Side-chain swaps in a nanobody against a rhodanese domain-containing protein

The target, a rhodanese domain-containing protein from Pseudomonadota, or possibly one domain of it: MGFKALLGRANTEIETISVDDAKDHLASKDVLFIDVRETQEVQNTGGLPGHVHVPRGFLEFIADPESPMHKPELSSGKRLVLYCASGGRSALAAKTLQDMGITDVCHIAGGYTAWVESGGPTE

The starting nanobody: EVQLVESGGGLVQPGGSLTLSCAASGFTFSIYGMAWYRQAPGKKRELVAFIKDDGLKAYMDSVKGRFTISRDNAKNSVYLQMNSLRAEDTAVYYCAAKSDYEDRLSWGQGTLVTVSS

Modelled complex:
């Protein structure tokens, strides 16, 4: 199964929100933005205000409460809004979290690139 | 019932300043995030700035460095200090709050800001 098939399956099962919808969540205490990009990408560009950085390669270990790498923020009951650079990695990440039983999850269509193009706030 | 009432709009010259206020009622203000949006004629309503209950705040790129959002939980109020105003800042400005239970924004009626060159 190739990456196009994996993305196709993920996209049928996950929730995708627009950049505009994601902006409406910036003020919410019940939402956590998760940046799944590589560390260097985040260092080079910044990210969404208040994001938690969870590189895609560590996602399962950071999200699982049984893992010594677990970040408690990911099990706080907040809705997780994932993003990457353009939406591919975050779609697969959202599907992975769903398979792990973390169901209050969505991701941002077009990712950080679309966010910046829209003039969205960054940190 | 959530009520948000904006005030402080008016006519100002380019380079001038205004302070917008938003009085909130009908919810527990101190635990909610607040935001300012604006809508210029013929354009979509767009985020200007937000401030969370924990004090995290940020601004759209076009206003960063010129606008400051703040809140006073004792007065159930949020403010937008607008400095170095430009013609492109002309818009109706709306105060917004997101209801915890319904997961949608509550809006005020708006206050008009006109920057006349």

The site centers on target residues D20 to D30, where a helix runs into a loop. Here L26 and A27, together with P49 and P121 from other loops, offer a nonpolar surface, while D20, D24, K29 and D30 supply charge. The nanobody initially lays F50, K52 and A58 of CDR2 on the nonpolar part. Its CDR3 meets target D24, H25, S28 and K29, and its framework residues Y37 and K44 pair with target D24 and D20, respectively.

All structures and changes in binding here come from computation, not experiment. Numbering is sequential along each chain and follows no antibody scheme. Every swap is in the nanobody, and each mutant is compared with the parent sequence, the best design up to that point.

K52V is predicted to be severely damaging. The CDR2 lysine rests against target A27, whereas the valine mutant cannot be placed reliably on the target. A short, branched side chain may lack the reach this position needs.

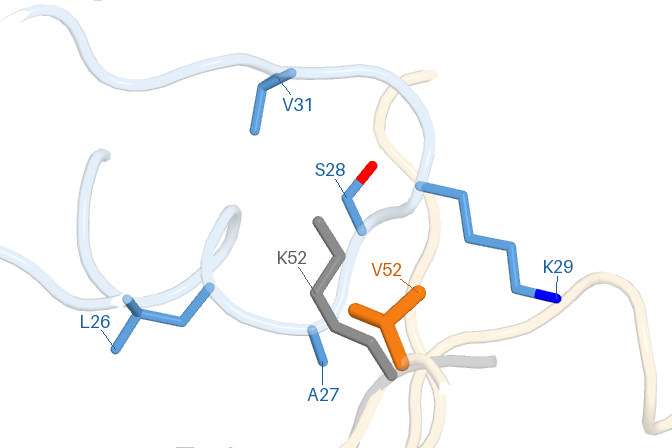
K52V beside target L26, A27, S28, K29 and V31, with the old side chain gray, the new one orange and target residues blue. Throughout, dashed lines are the polar contacts of just the one model drawn; the text goes by what most predictions agree on, which may be fewer bonds.

G33F/D100Y/L105K ranks lower than the parent sequence. The new F33 lies against target L26 and A27, Y100 replaces a salt bridge to target K29 with a hydrogen bond and packing, and K105 gives up the contact with target D24. The nanobody also shifts, breaking the hydrogen bond from its Y37 to D24. Losses along the helix may outweigh the gains along the loop.

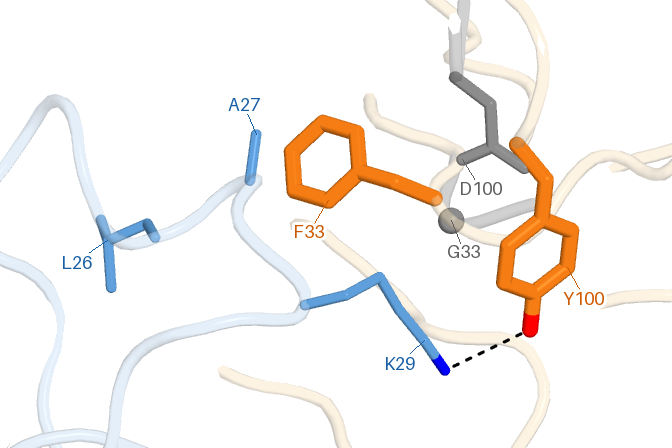
D100Y and G33F near target L26, A27 and K29, with the old binder laid onto the new pose.

With I31D, predicted affinity increases greatly, and this mutant becomes the parent sequence. Both side chains at this CDR1 position only graze target K29. Elsewhere, nanobody L56 gains contact with target P49 as L47 leaves target P121. These contacts hardly explain so large a gain, although a carboxylate could attract K29 from a distance.

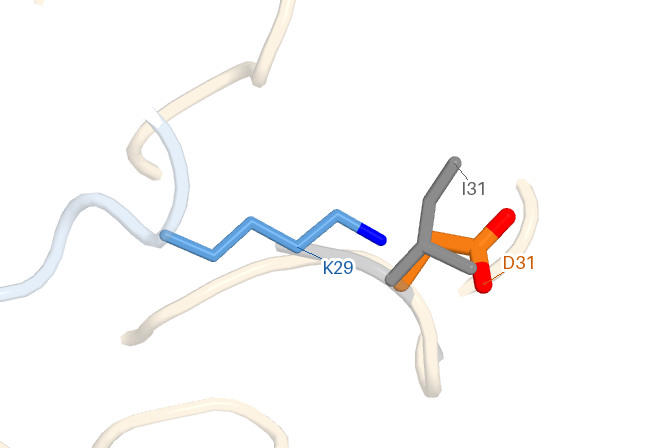
I31D beside target K29.

D100N is predicted to be tolerated, with no clear change, and is not kept. In the parent sequence this CDR3 aspartate now only brushes target D30, and asparagine likewise skims S28 and D30. Nanobody Y101 gains contacts with target R79 and D104, while L56 loses target P49. The charge at position 100 seems to matter little in this setting.

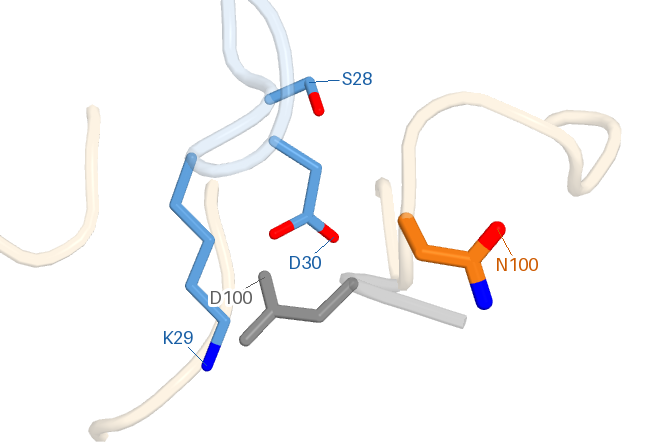
D100N with target S28, K29 and D30.

L105V is expected to reduce affinity. The CDR3 leucine leans on target D24, but valine holds no lasting contact. One carbon shorter, it probably cannot span the gap to the helix.

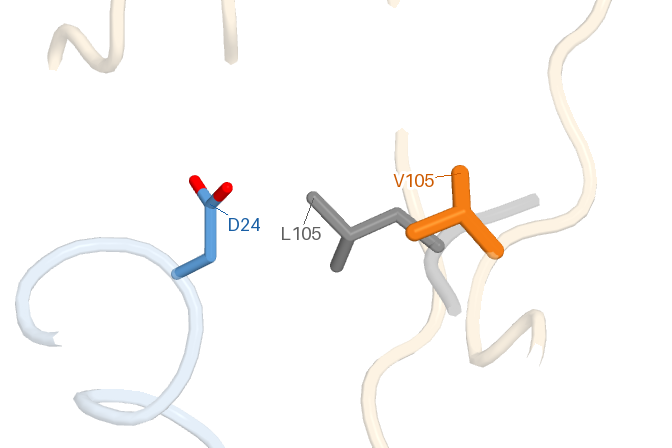
L105V beside target D24.

G33A/Y101G/D103S is much less likely to bind, by the model. The original residues make only glancing contact with target A27, D30 and R79, respectively, yet the mutant has no dependable binding geometry. Removing one glycine and adding another could alter the shapes of CDR1 and CDR3, but the contacts do not identify a cause.

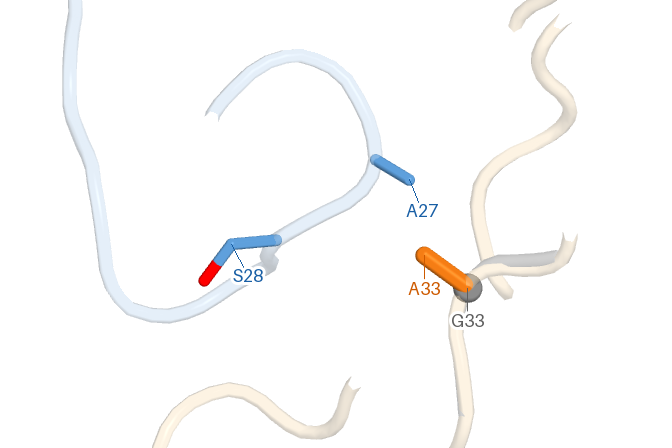
G33A near target A27 and S28, with the mutant laid onto the earlier design's pose.

Predicted affinity decreases sharply with D53G. This CDR2 aspartate lies against target K29 and forms a salt bridge with it, and glycine can do neither. Nanobody L56 and A58 also lose their contacts with target P49 and P121, respectively. The charge pair probably helps seat CDR2, and the flexibility of glycine may compound its loss.

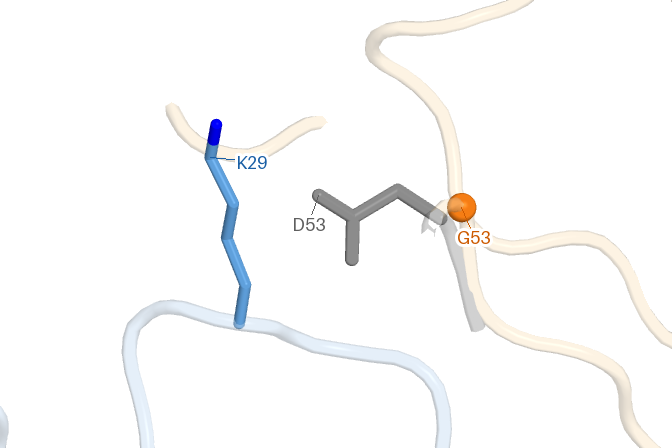
D53G beside target K29.

F50L/L56H/K98R ranks far lower. In the parent sequence, F50 covers target L26, A27 and P49, L56 also meets P49, and K98 meets A27. No convincing complex emerges for the mutant. Its smaller leucine, more polar histidine and broader arginine all alter packing on the same nonpolar surface, so their effects cannot be separated.

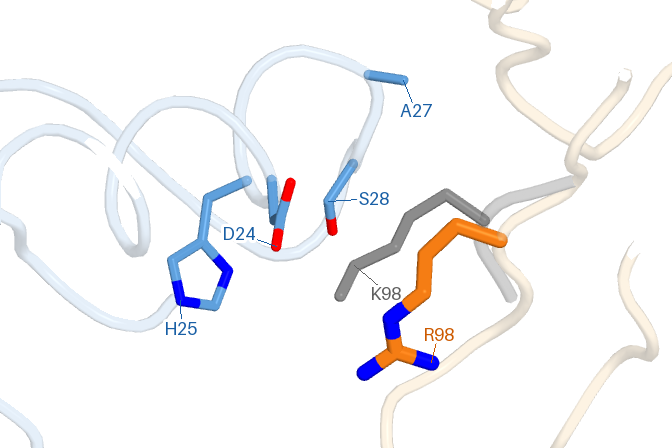
K98R near target D24, H25, A27 and S28, with the mutant laid onto the earlier design's pose.

Y59N/K98L/L105H is expected to reduce affinity greatly. Each new residue nevertheless keeps its predecessor's partner: N59 skims target P121, L98 meets A27, and H105 meets D24. Nanobody framework residue M60 loses contact with target G119, but the contacts otherwise leave the size of the drop unexplained.

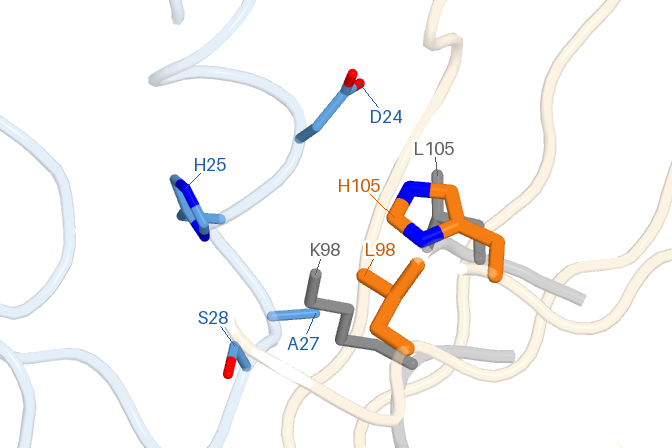
K98L and L105H with target D24, H25, A27 and S28.

Y59P leaves predicted affinity about the same, so the parent sequence stays. Tyrosine and proline both sit at the fringe of target P121. Nanobody M60 moves from target G119 to P121, L47 gains target K23, and A58 loses target P49. The aromatic ring at this CDR2 position appears dispensable.

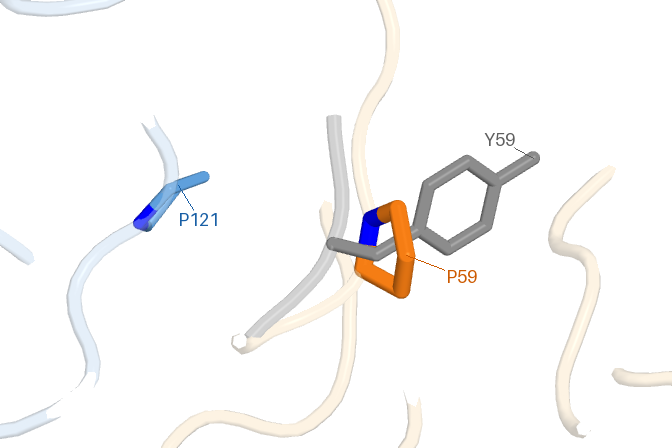
Y59P beside target P121.

By the model, F50R/D53S/D100T is far less likely to bind. It puts a charge where F50 covers target L26, A27 and P49, removes the carboxylate that pairs with target K29, and alters a marginal contact with target D30. The mutant finds no reliable placement. The first two swaps are the likelier causes, though neither is isolated here.

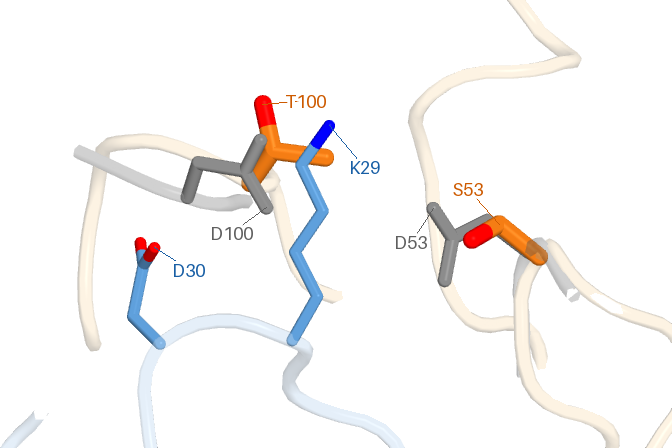
D100T and D53S near target K29 and D30, with the mutant laid onto the earlier design's pose.

F50N is predicted to be highly damaging. With a small polar amide replacing the ring over target L26, A27 and P49, the model gives no trustworthy complex. This single swap suggests that burying a broad hydrophobic side chain here is central to the interface.

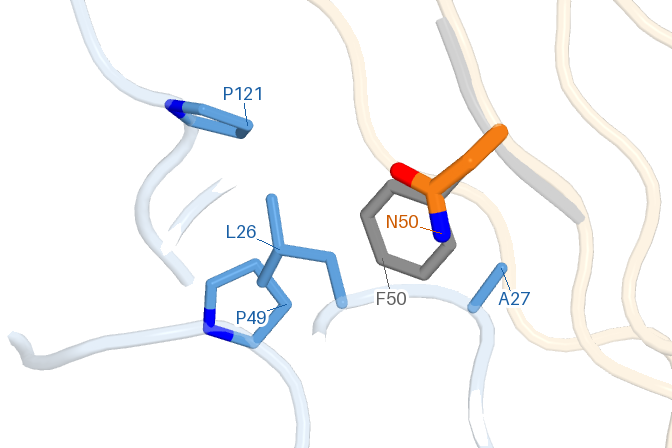
F50N near target L26, A27, P49 and P121, with the mutant laid onto the earlier design's pose.

E102R is expected to enhance affinity, and it joins I31D in the parent sequence. The CDR3 glutamate has no stable partner, whereas arginine forms a salt bridge with target D104. Nearby, the backbones of nanobody S99 and Y101 gain hydrogen bonds to target S28, and Y101 settles against target H25. Reversing the charge plausibly draws CDR3 toward this acidic edge of the site.

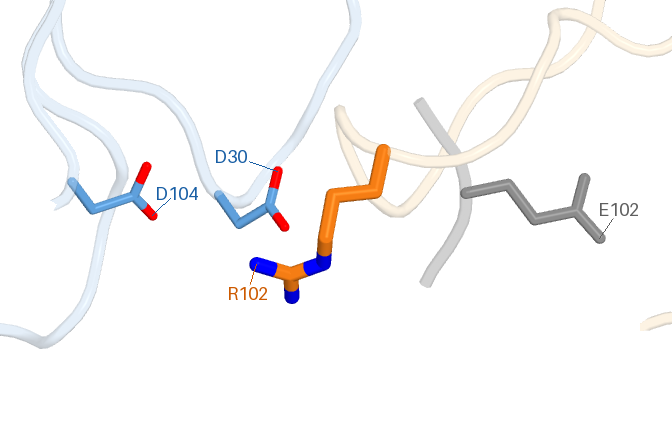
E102R near target D30 and D104, with the old binder laid onto the new pose.

With A58V, predicted affinity decreases steeply. Alanine fits against target P49 and P121, but the valine mutant has no well-defined docking position. Two additional methyl groups may be more than this close approach can accommodate.

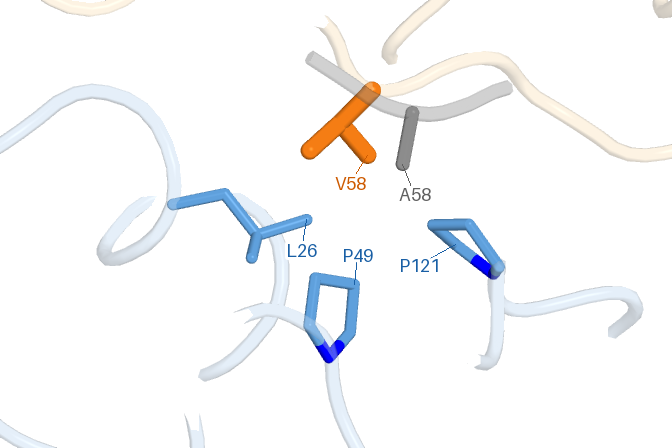
A58V with target L26, P49 and P121.

D31W/A58I/L105H ranks far below the parent sequence. The W31 backbone forms a hydrogen bond to target K29, nanobody D53 regains a salt bridge to that lysine, and I58 still meets both target prolines. However, H105 loses target D24, and nanobody F50, M60 and K98 lose target P49, G119 and S28, respectively. Bulk at position 58 may lift its neighbors away, and losing the charge at 31 may also contribute.

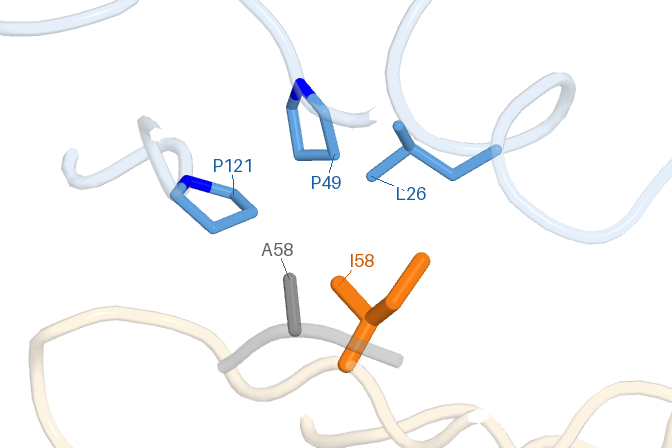
A58I with target L26, P49 and P121.

K52R/A58G/D100S ranks higher, and all three swaps pass into the parent sequence. Where lysine simply rests on target A27, R52 lies along L26 and A27 and forms hydrogen bonds to the backbone of L26, S28 and V31. Its guanidinium group is well suited to engaging several carbonyls at once. S100 replaces a close approach of like charges with a hydrogen bond to target D30. G58 scarcely reaches target P121, but may make room for nanobody L47 and F50, which now contact it. Some contacts with target A27 and S28 are lost, and the net gain belongs to the swaps as a group.

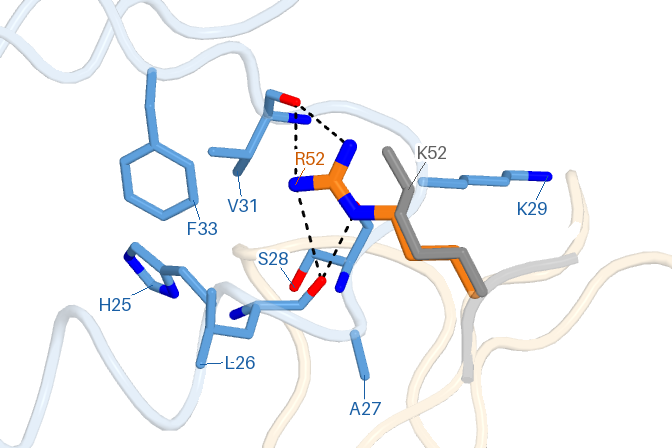
K52R with target H25, L26, A27, S28, K29, V31 and F33.

L56Q/S100Y/Y101N is less likely to bind, by the model. Glutamine loosens the packing on target P49 and G50, and Y100 trades the hydrogen bond to target D30 for packing on K29 and D30. N101 gains hydrogen bonds to target D30 and R79 but no longer reaches D104, and nanobody R52 loses its bond to target S28. The new contacts apparently fail to make up for those lost.

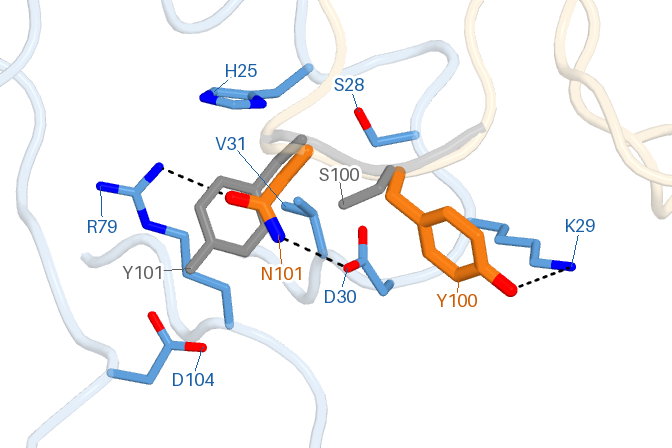
Y101N and S100Y with target H25, S28, K29, D30, V31, R79 and D104.

For D31Y/F50I/G58F, predicted affinity decreases greatly. Y31 has no lasting partner, I50 loses both target prolines, and F58 takes up a place against target L26 and P49. Although nanobody R52 and D53 gain contacts with target K29, R52 loses its hydrogen bonds to the L26 and S28 backbone. A ring at position 58 seems a poor substitute for one at 50, at least in this combination.

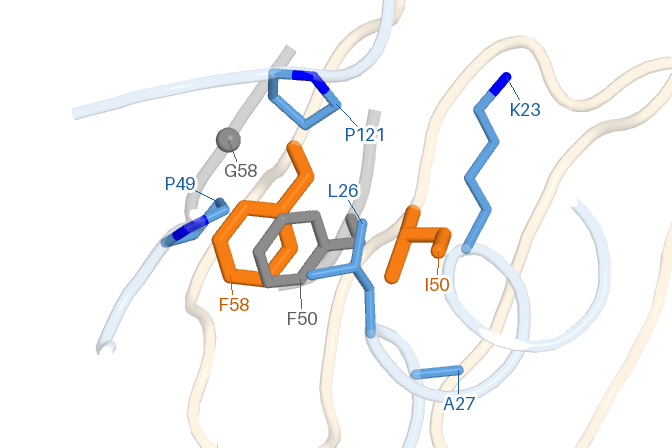
F50I and G58F with target K23, L26, A27, P49 and P121.

G33M/R52I/S99N is predicted to be strongly damaging. Isoleucine cannot reproduce the hydrogen bonds from R52 to the target backbone, and methionine adds bulk near target A27. S99 bonds to target K29 through its backbone, which asparagine could in principle preserve. With no reliable structure for the mutant, R52I is only the leading suspect, in keeping with K52V.

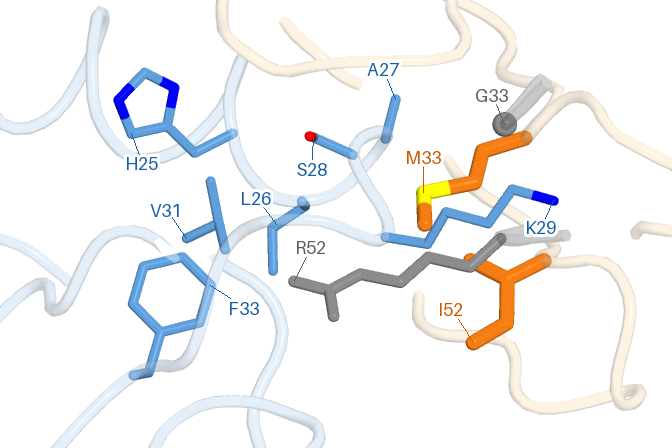
R52I and G33M near target H25 to K29, V31 and F33, with the mutant laid onto the earlier design's pose.

The best design overall carries I31D/K52R/A58G/D100S/E102R, and its predicted affinity is far higher than that of the starting nanobody.

Its sequence: EVQLVESGGGLVQPGGSLTLSCAASGFTFSDYGMAWYRQAPGKKRELVAFIRDDGLKGYMDSVKGRFTISRDNAKNSVYLQMNSLRAEDTAVYYCAAKSSYRDRLSWGQGTLVTVSS

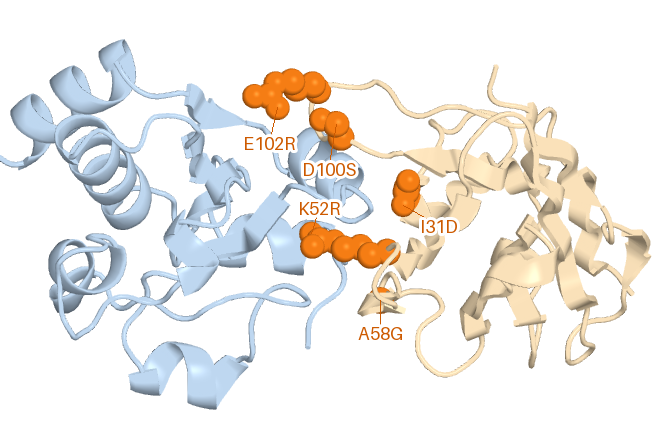
The whole final complex, with the target pale blue, the nanobody pale orange and side chains that differ from the start as orange spheres.

Against this target, the predictions favor a closely fitting hydrophobic center. Nanobody F50 covers target L26, P49 and P121, flanked by L47 and L56, while position 58 stays as small as glycine or alanine. Position 52 suits a long, basic side chain, with arginine able to bond to the target backbone.

Around that center, the predictions favor complementary polar groups. These include aspartates at nanobody positions 31 and 53 toward target K29 and arginine at 102 toward target D104, although the salt bridges from 53 and 102 do not persist in the final model. Serine at 100 and tyrosine at 101 engage the region around target D30, while Y37, K44, K98 and L105 hold the helix. The changes to avoid are a smaller or polar residue at 50, a short branched one at 52, added bulk at 58, glycine at 53 and a shortened side chain at 105.